Scientist: The target is aminopyrimidine aminohydrolase from Bacilli.

Target sequence: MKFSQRLVTELKPIWEANHHHPFVQELADGTLDIEKFKFYMVQDYVYLIDYAKLFALGAIKATDLAVEGKFAELLSETLNTEMGLHRAYAKEFGIEEAELENANPTPVTLSYTNYMLSVGQSGGLDKVLVALLPCMWSYNQIGHLLKDTPGAKHPLYSNWVAMYSDDEYTSLTNWTIDLLDEITAGKSEAELKELTEIFKNTTRYEYLFWDMAYNHQDWPKIK

Starting minibinder: SDDDRADDDELFSLLLRATAEAAMGGDPSELLDRAFRLLRRQIEANPGSPVLANAIRKFGRLFPDPEVRRRFREAARELEEARRRRQ

Folding the sequences together gives this model.
């Protein structure tokens, strides 16, 4: 069994909980409250600033030029296409560019991005991949699950669905999964367990991110 | 440059609004005309930009109208030709 298949099998309850989260279901139904989507888009933009750095770390840690080139492609896709769509949404919502770029991360956003960067800096390419894949892989699956739903025809949410079900995004996701399977082949059980814990934690952060956006969770007010 | 990013962001905004208009059963023609004029300008100014290729590919598939799809295919050909001239 490939390591990627082992990961989603072992983590099935939380993996599927992401797909069934009320945010994702209401996005699919086209009924999601626009204020929840706005909050999500701002926090996701802040998240993507740091998430993109994981692809830069992947390029640094790549073992050959073909892998390095793919990480450069992933970095460019994130910075220029994915974040470009976020800026377009912000403009449509009347959110000023300065407001978007200077938005403060929530506790969930800050914790998630710091965790990924800490893991990605501290280890090899394997740790970079298990840190970033729960986001990339789950979003691609959600995009495909939603492509035949009311959300895919919604005036605003259709562009989100199209982004994450896109053929190029899917191809890059599949390449990333295949790379993980390649570089984890032959690793010891102890090594695989360590990687599994990292993947589990970022999968948990994916769920918390949906929950944060759905419930508008932010820093507590302190006098 | 700041002008290049501003033009790219406007292109995404026009295309986002055009897809929303079409999805609501409206007429996206004016928004698309503005988007294609800007896209053509950007193809001439900066054909190496990955933003242009991505915008054409991602947004083009969201419009069922064959004439709109043809305009996106034509823009894709113009972008490729401009890139070859730069080489």
């Amino acid at each position: 069994m490939k390591f990627s298949q082992r990961l989603v099998t072992e983590l099935k309850p939380i993996w599927e909980a992401n797909h069934h989260h009320p945010f994702v279901q209401e996005l699919a139904d086209g009924t999601l409250d626009i204020e929840k989507f706005k909050f999500y888009m701002v926090q996701d933009y802040v998240y993507l600033i740091d998430y993109a750095k994981l692809f830069a770390l992947g390029a640094i840690k790549a073992t050959d030029l073909a892998v390095e080139g793919k990480f450069a492609e992933l970095l460019s896709e994130t910075l220029n296409t994915e974040m470009g769509l976020h800026r377009a949404y912000a403009k449509e919502f009347g959110i000023e560019e300065a407001e978007l770029e200077n938005a403060n991360p929530t506790p969930v956003t800050l914790s998630y991005t710091n965790y990924m960067l800490s893991v990605g800096q501290s280890g090899g390419l394997d740790k970079v991949l298990v840190a970033l894949l729960p986001c990339m892989w789950s979003y691609n699956q959600i995009g495909h699950l939603l492509k035949d739903t009311p959300g895919a025809k919604h005036p605003l949410y259709s562009n989100w669905v199209a982004m994450y079900s896109d053929d190029e995004y899917t191809s890059l996701t599949n390449w990333t999964i295949d790379l993980l399977d390649e570089i984890t082949a032959g690793k010891s059980e102890a090594e695989l367990k360590e990687l599994t814990e990292i993947f589990k934690n970022t999968t948990r952060y994916e769920y918390l991110f949906w929950d944060m956006a759905y419930n508008h969770q932010d820093w507590p007010k302190i006098k | 440059s700041d002008d290049d990013r501003a033009d790219d962001d406007e292109l995404f905004s026009l295309l986002l609004r055009a897809t929303a208009e079409a999805a609501m059963g409206g007429d996206p023609s004016e928004l698309l005309d503005r988007a294609f004029r800007l896209l053509r300008r950007q193809i001439e100014a900066n054909p190496g930009s990955p933003v242009l290729a991505n915008a054409i590919r991602k947004f083009g598939r969201l419009f069922p109208d064959p004439e709109v799809r043809r305009r996106f295919r034509e823009a894709a050909r113009e972008l490729e030709e401009a890139r070859r001239r730069r080489q």

Every structure and outcome here is a computed prediction, with no measurement of binding behind it.

Binder T19, in helix 1, hydrogen-bonds to target N159. What does T19Y do?

Colleague: Predicted affinity decreases sharply, and the mutant has no reliable bound pose. A tyrosine ring may be too large for the space threonine occupies.

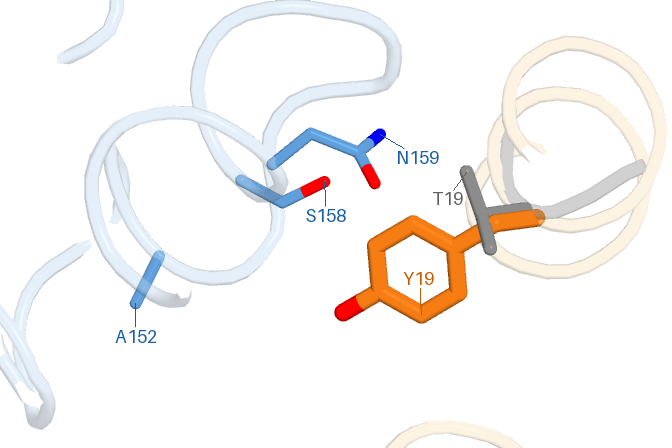
T19Y is overlaid on the earlier pose, with the old side chain gray, the new one orange, and target A152, S158 and N159 blue. Dashes in these pictures mark polar contacts in a single prediction; the text counts only contacts that most of the models share.

Scientist: In binder helix 3, R61 forms a salt bridge with target D166. What about R61H?

Colleague: It is predicted to be neutral, so R61 stays. Histidine makes no stable contact with the target, which suggests that this salt bridge contributes little.

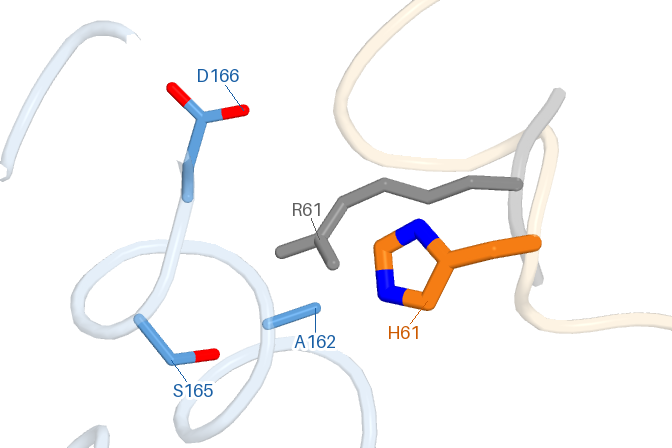
R61H is shown with target A162, S165 and D166.

Scientist: Binder R5, in helix 1, pairs with target E97 and E101 while lying against the target's similarly charged R87. How does R5F fare?

Colleague: It ranks far lower and cannot be placed with confidence. Phenylalanine has no charge to offer the glutamates, a likely cause.

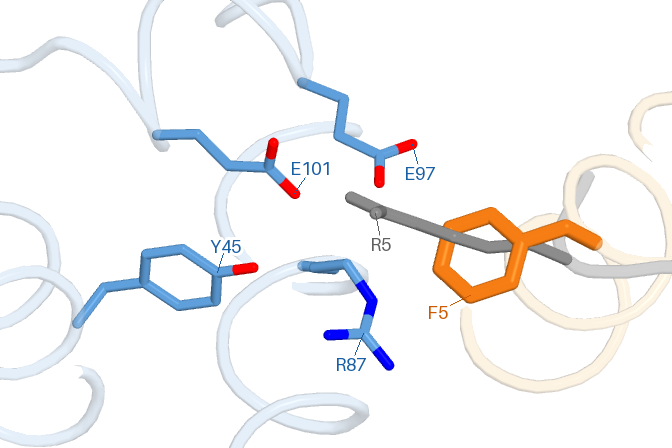
R5F appears beside target Y45, R87, E97 and E101.

Scientist: And R5L, with an aliphatic side chain facing those glutamates?

Colleague: That change is predicted to be strongly deleterious, and the pose is again uncertain. This points to the missing charge more than to ring shape.

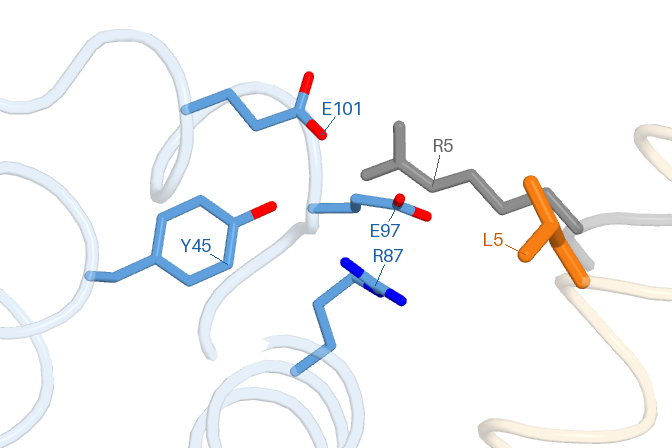
Target Y45, R87, E97 and E101 are drawn around R5L.

Scientist: S13, in binder helix 1, only grazes target A88 and K91. What happens with S13N?

Colleague: There is a large decrease in predicted affinity, and no dependable pose emerges. Asparagine might crowd the site, but serine's faint contacts don't explain so large an effect.

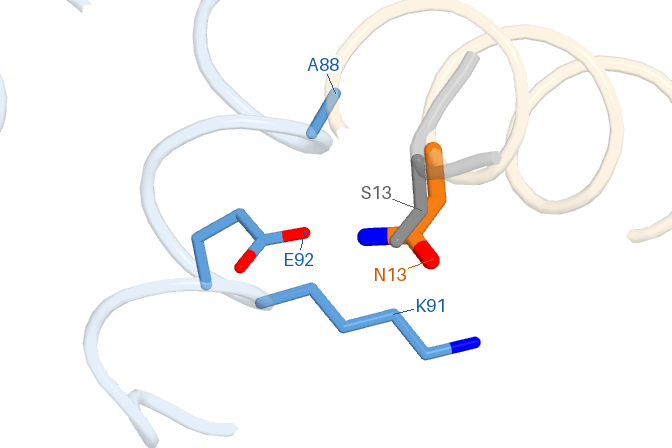
S13N is shown near target A88, K91 and E92.

Scientist: Further along that helix, M24 rests against target P155. How does M24Q rank?

Colleague: Far higher, making it the best design so far. Q24 still rests on target P155, but contacts shift elsewhere. Binder F12 gains target L85, binder L16 gains a backbone hydrogen bond with target N159, and binder R57 trades target D166 for E77. Binder T19 loses its hydrogen bond, and binder A20 leaves target P155. A polar amide may suit this spot better and let the binder settle differently.

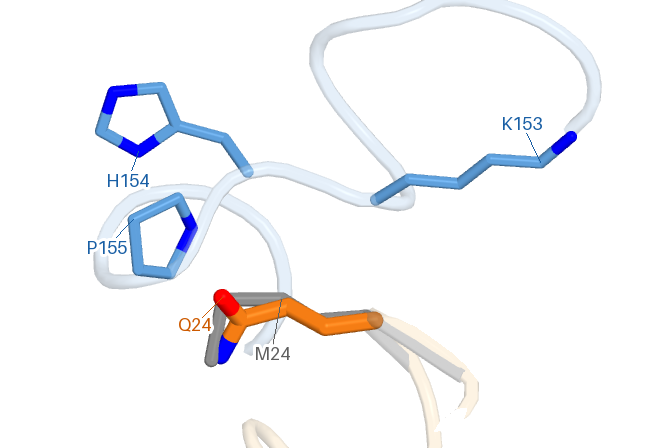
M24Q is shown with target K153, H154 and P155, the old binder overlaid on the new pose.

Scientist: With Q24 carried forward, its neighbour A23 lightly brushes target A152, K153 and S158. What does A23E give?

Colleague: Predicted affinity decreases greatly. Glutamate does contact target S158, but perhaps at the cost of confining a larger, charged group without a salt bridge.

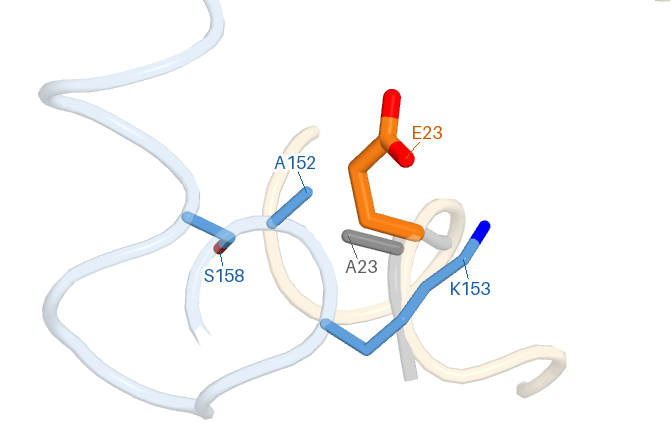
A23E appears with target A152, K153 and S158.

Scientist: Binder D9, in helix 1, forms a salt bridge with target R87 and sits near the negative target E97. And D9E?

Colleague: It is predicted to be beneficial and joins Q24 in the best design so far. E9 keeps the bridge, remains near target E97, and now also packs against R87, probably thanks to its extra methylene. Elsewhere, binder R61 gains a salt bridge with target E168, while binder V51 loses contact with target N80.

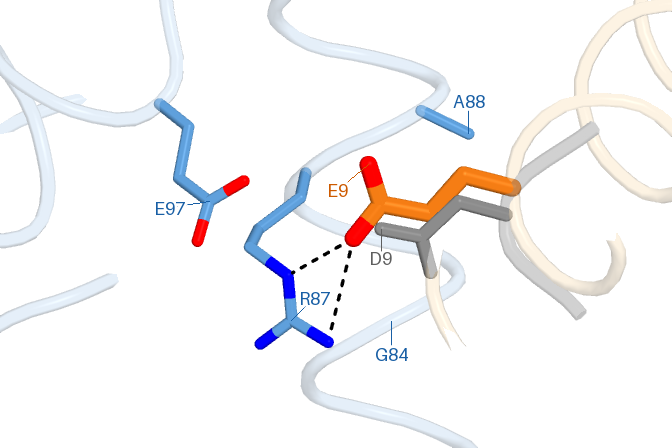
D9E is drawn with target G84, R87, A88 and E97.

Scientist: In this design, binder T19 packs against target N159. What does T19Y do here?

Colleague: The mutant ranks far lower, with no convincing pose. The same result in both backgrounds supports the idea that room is limited.

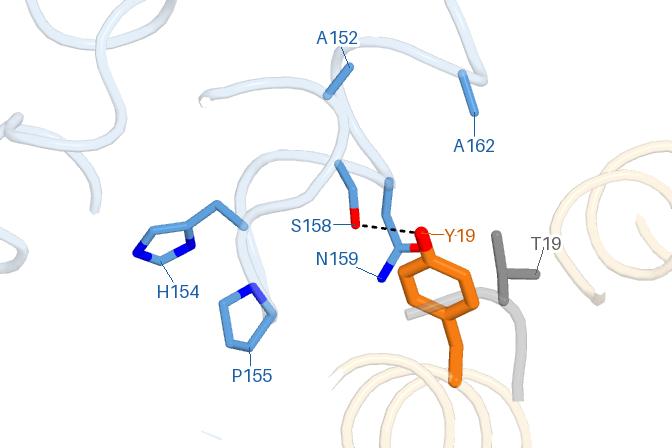
T19Y is shown among target residues including P155, S158 and N159.

Scientist: L16, in binder helix 1, touches target L85, A88, Y89 and N159, with a backbone hydrogen bond to N159. How about L16V?

Colleague: Predicted affinity decreases. Valine keeps the packing and hydrogen bond with target N159 but loses L85, A88 and Y89. It seems too short to reach that hydrophobic patch.

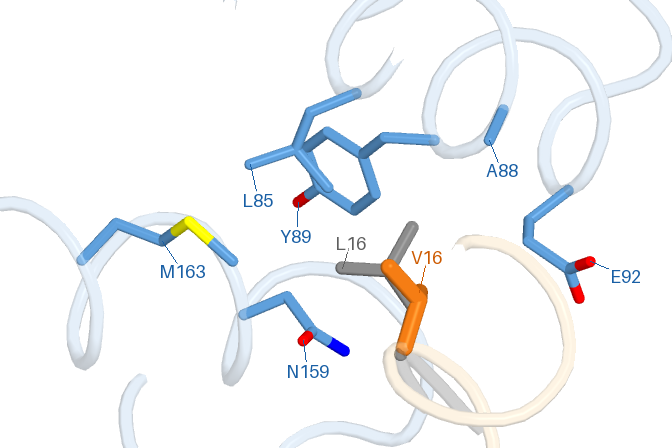
L16V appears among target residues including L85, A88, Y89 and N159.

Scientist: Binder R5 still bridges to target E97 and E101 beside R87. What is predicted for R5Y?

Colleague: It ranks lower. Tyrosine just skims target R87 and makes neither salt bridge, which probably accounts for the drop. Binder R61 also loses its bridge to target E168.

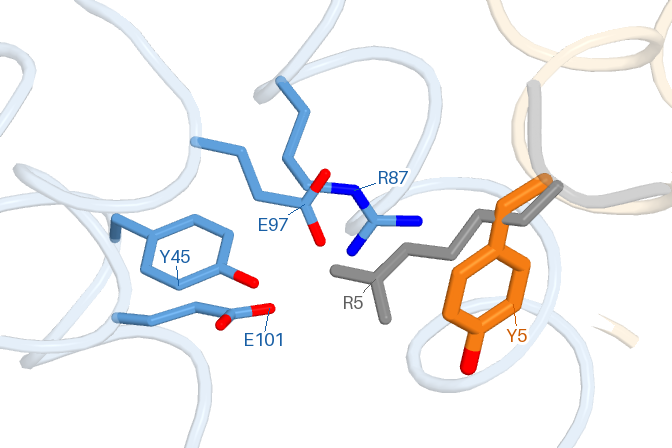
R5Y is shown with target Y45, R87, E97 and E101.

Scientist: Q42, in binder helix 2, has no consistent contact with the target. Does Q42M matter?

Colleague: Predicted affinity is essentially unchanged, so Q42 stays. Methionine finds no lasting contact either. Binder R5 stops packing against target R87, and binder R61 loses target E168, apparently at little cost.

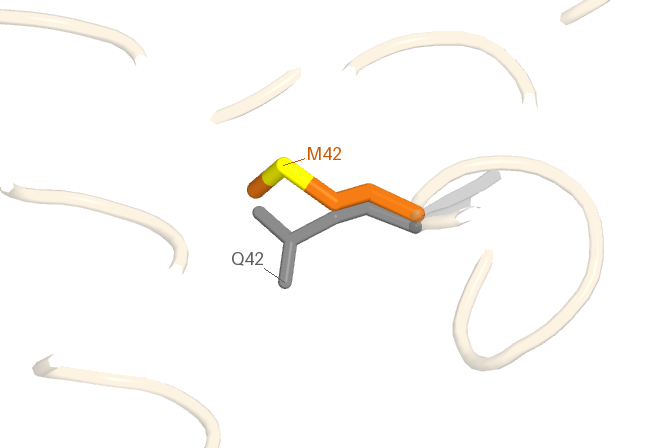
Q42M is shown with no target residue near enough to draw.

Scientist: A55, in binder helix 3, also lacks a regular partner on the target. What about A55V?

Colleague: It ranks about the same and is not kept. Valine doesn't engage the target, and a new contact between binder F12 and target A88 brings no evident benefit.

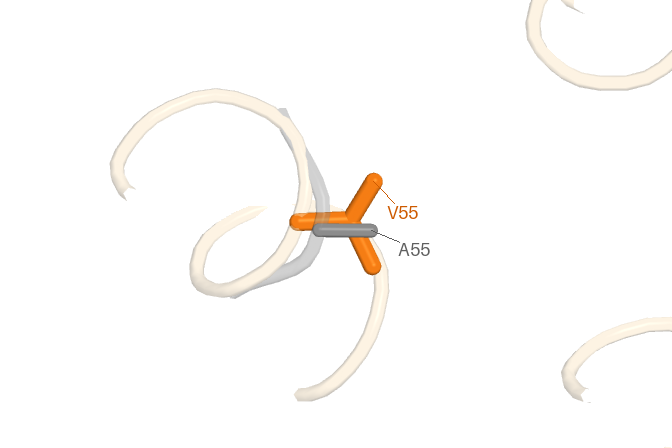
A55V appears without target residues, as none is close enough.

Scientist: Binder Q24 lies against target P155. How does Q24L compare?

Colleague: It is predicted to be highly deleterious, leaving the binder's placement uncertain. Glutamine outranks both leucine and methionine, so polarity seems to matter here, although contact with a proline doesn't explain why.

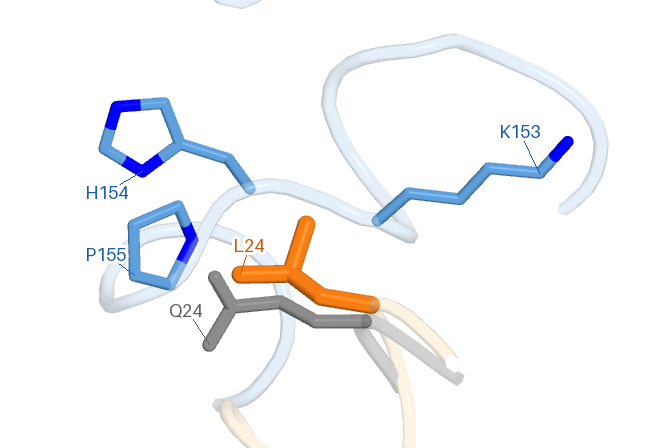
Q24L is drawn beside target K153, H154 and P155.

Scientist: Back at binder L16, against target L85, A88, Y89 and N159, what does L16E do?

Colleague: Predicted affinity decreases steeply, and no trustworthy pose remains. Burying a carboxylate in a largely hydrophobic patch is probably costly. Together with valine, it suggests a need for both reach and nonpolar character.

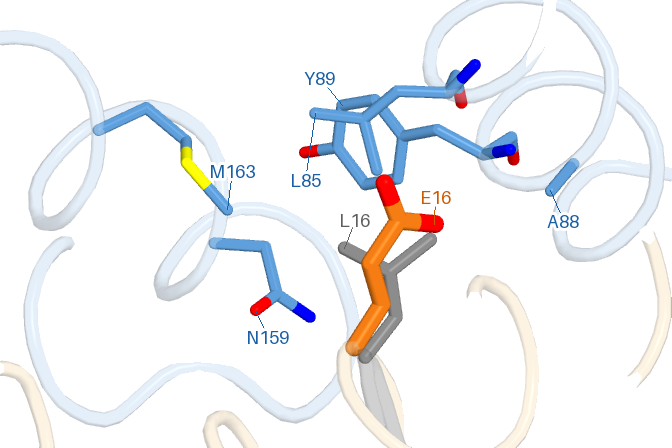
L16E is overlaid on the earlier pose, with target L85, A88, Y89, N159 and M163.

Scientist: R57, in binder helix 3, forms salt bridges with target E77 and E168 and packs against the latter. And R57L?

Colleague: That mutant ranks lower. Leucine still touches target E168 but cannot pair with either charge, the likely reason. Binder K58 also shifts its packing from target T81 to L85, binder R5 stops packing against target R87, and binder R61 loses its bridge to target E168.

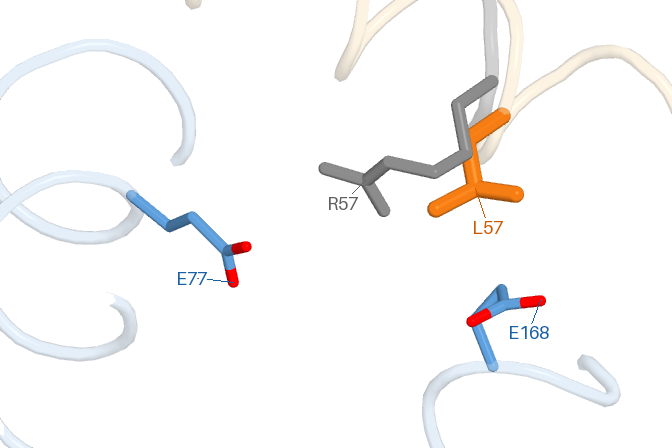
R57L is shown with target E77 and E168.

Scientist: Next door, binder K58 contacts target T81 and forms a salt bridge with target E82. What comes of K58H?

Colleague: A large decrease in predicted affinity. Histidine lies against target A162 and M163 instead, and the bridge from binder R61 to target E168 disappears. Shorter and mostly uncharged, histidine is probably a poor partner for target E82.

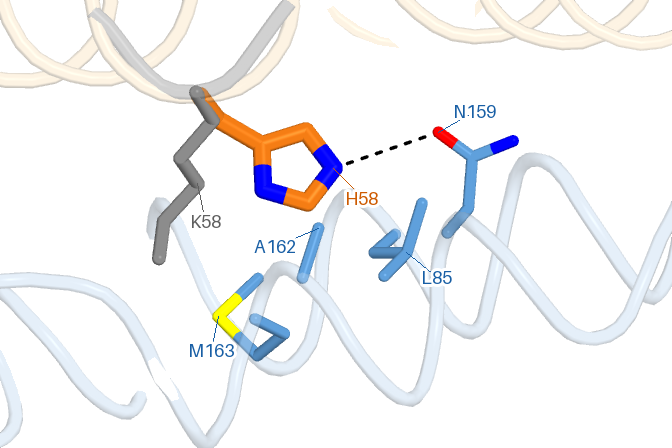
K58H appears with target L85, N159, A162 and M163, the old binder overlaid on the new pose.

Scientist: Binder R5 lies against the positive target R87 while pairing with target E97 and E101. What does reversing its charge with R5E do?

Colleague: It is predicted to be deleterious, so R5 stays. Glutamate forms a salt bridge with target R87, but gives up both original bridges and sits near the negative target E97. That trade probably costs more than it returns, even with binder K58 gaining a bridge to target E77.

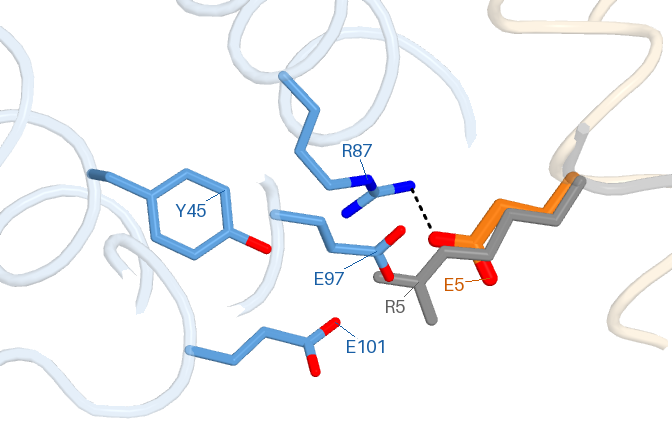
R5E is drawn with target Y45, R87, E97 and E101.

Scientist: Which design is best overall?

Colleague: The one carrying M24Q and D9E. It ranks far higher than the start, and its interface is confidently predicted.

Final sequence: SDDDRADDEELFSLLLRATAEAAQGGDPSELLDRAFRLLRRQIEANPGSPVLANAIRKFGRLFPDPEVRRRFREAARELEEARRRRQ

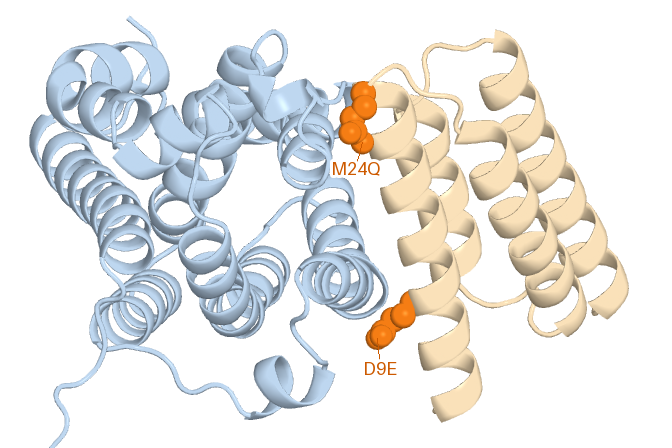
The whole final complex shows the target in pale blue and the binder in pale orange, with binder E9 and Q24 as orange spheres.

Scientist: So what does this target want from a binder?

Colleague: The predictions favor a hydrophobic centre flanked by complementary charges, presented by binder helices 1 and 3. In the centre, binder L16 covers target L85, A88 and Y89, and leucine is preferred to a shorter or charged side chain. Binder F12 and F59 also pack against target L85, though no mutant tests them.

Around that centre, the predictions favor long, positive side chains facing the target's glutamates: binder R5 for E97 and E101, binder R57 for E77 and E168, and binder K58 for E82. Glutamate is preferred to aspartate at binder position 9, opposite target R87. At binder position 24, beside target P155, glutamine is preferred to methionine or leucine.

The changes to avoid are those that remove or reverse these charges or enlarge the small binder residues S13, T19 and A23, at least with the replacements tried. Binder positions 42, 55 and 61 look more tolerant, each on the evidence of a single change.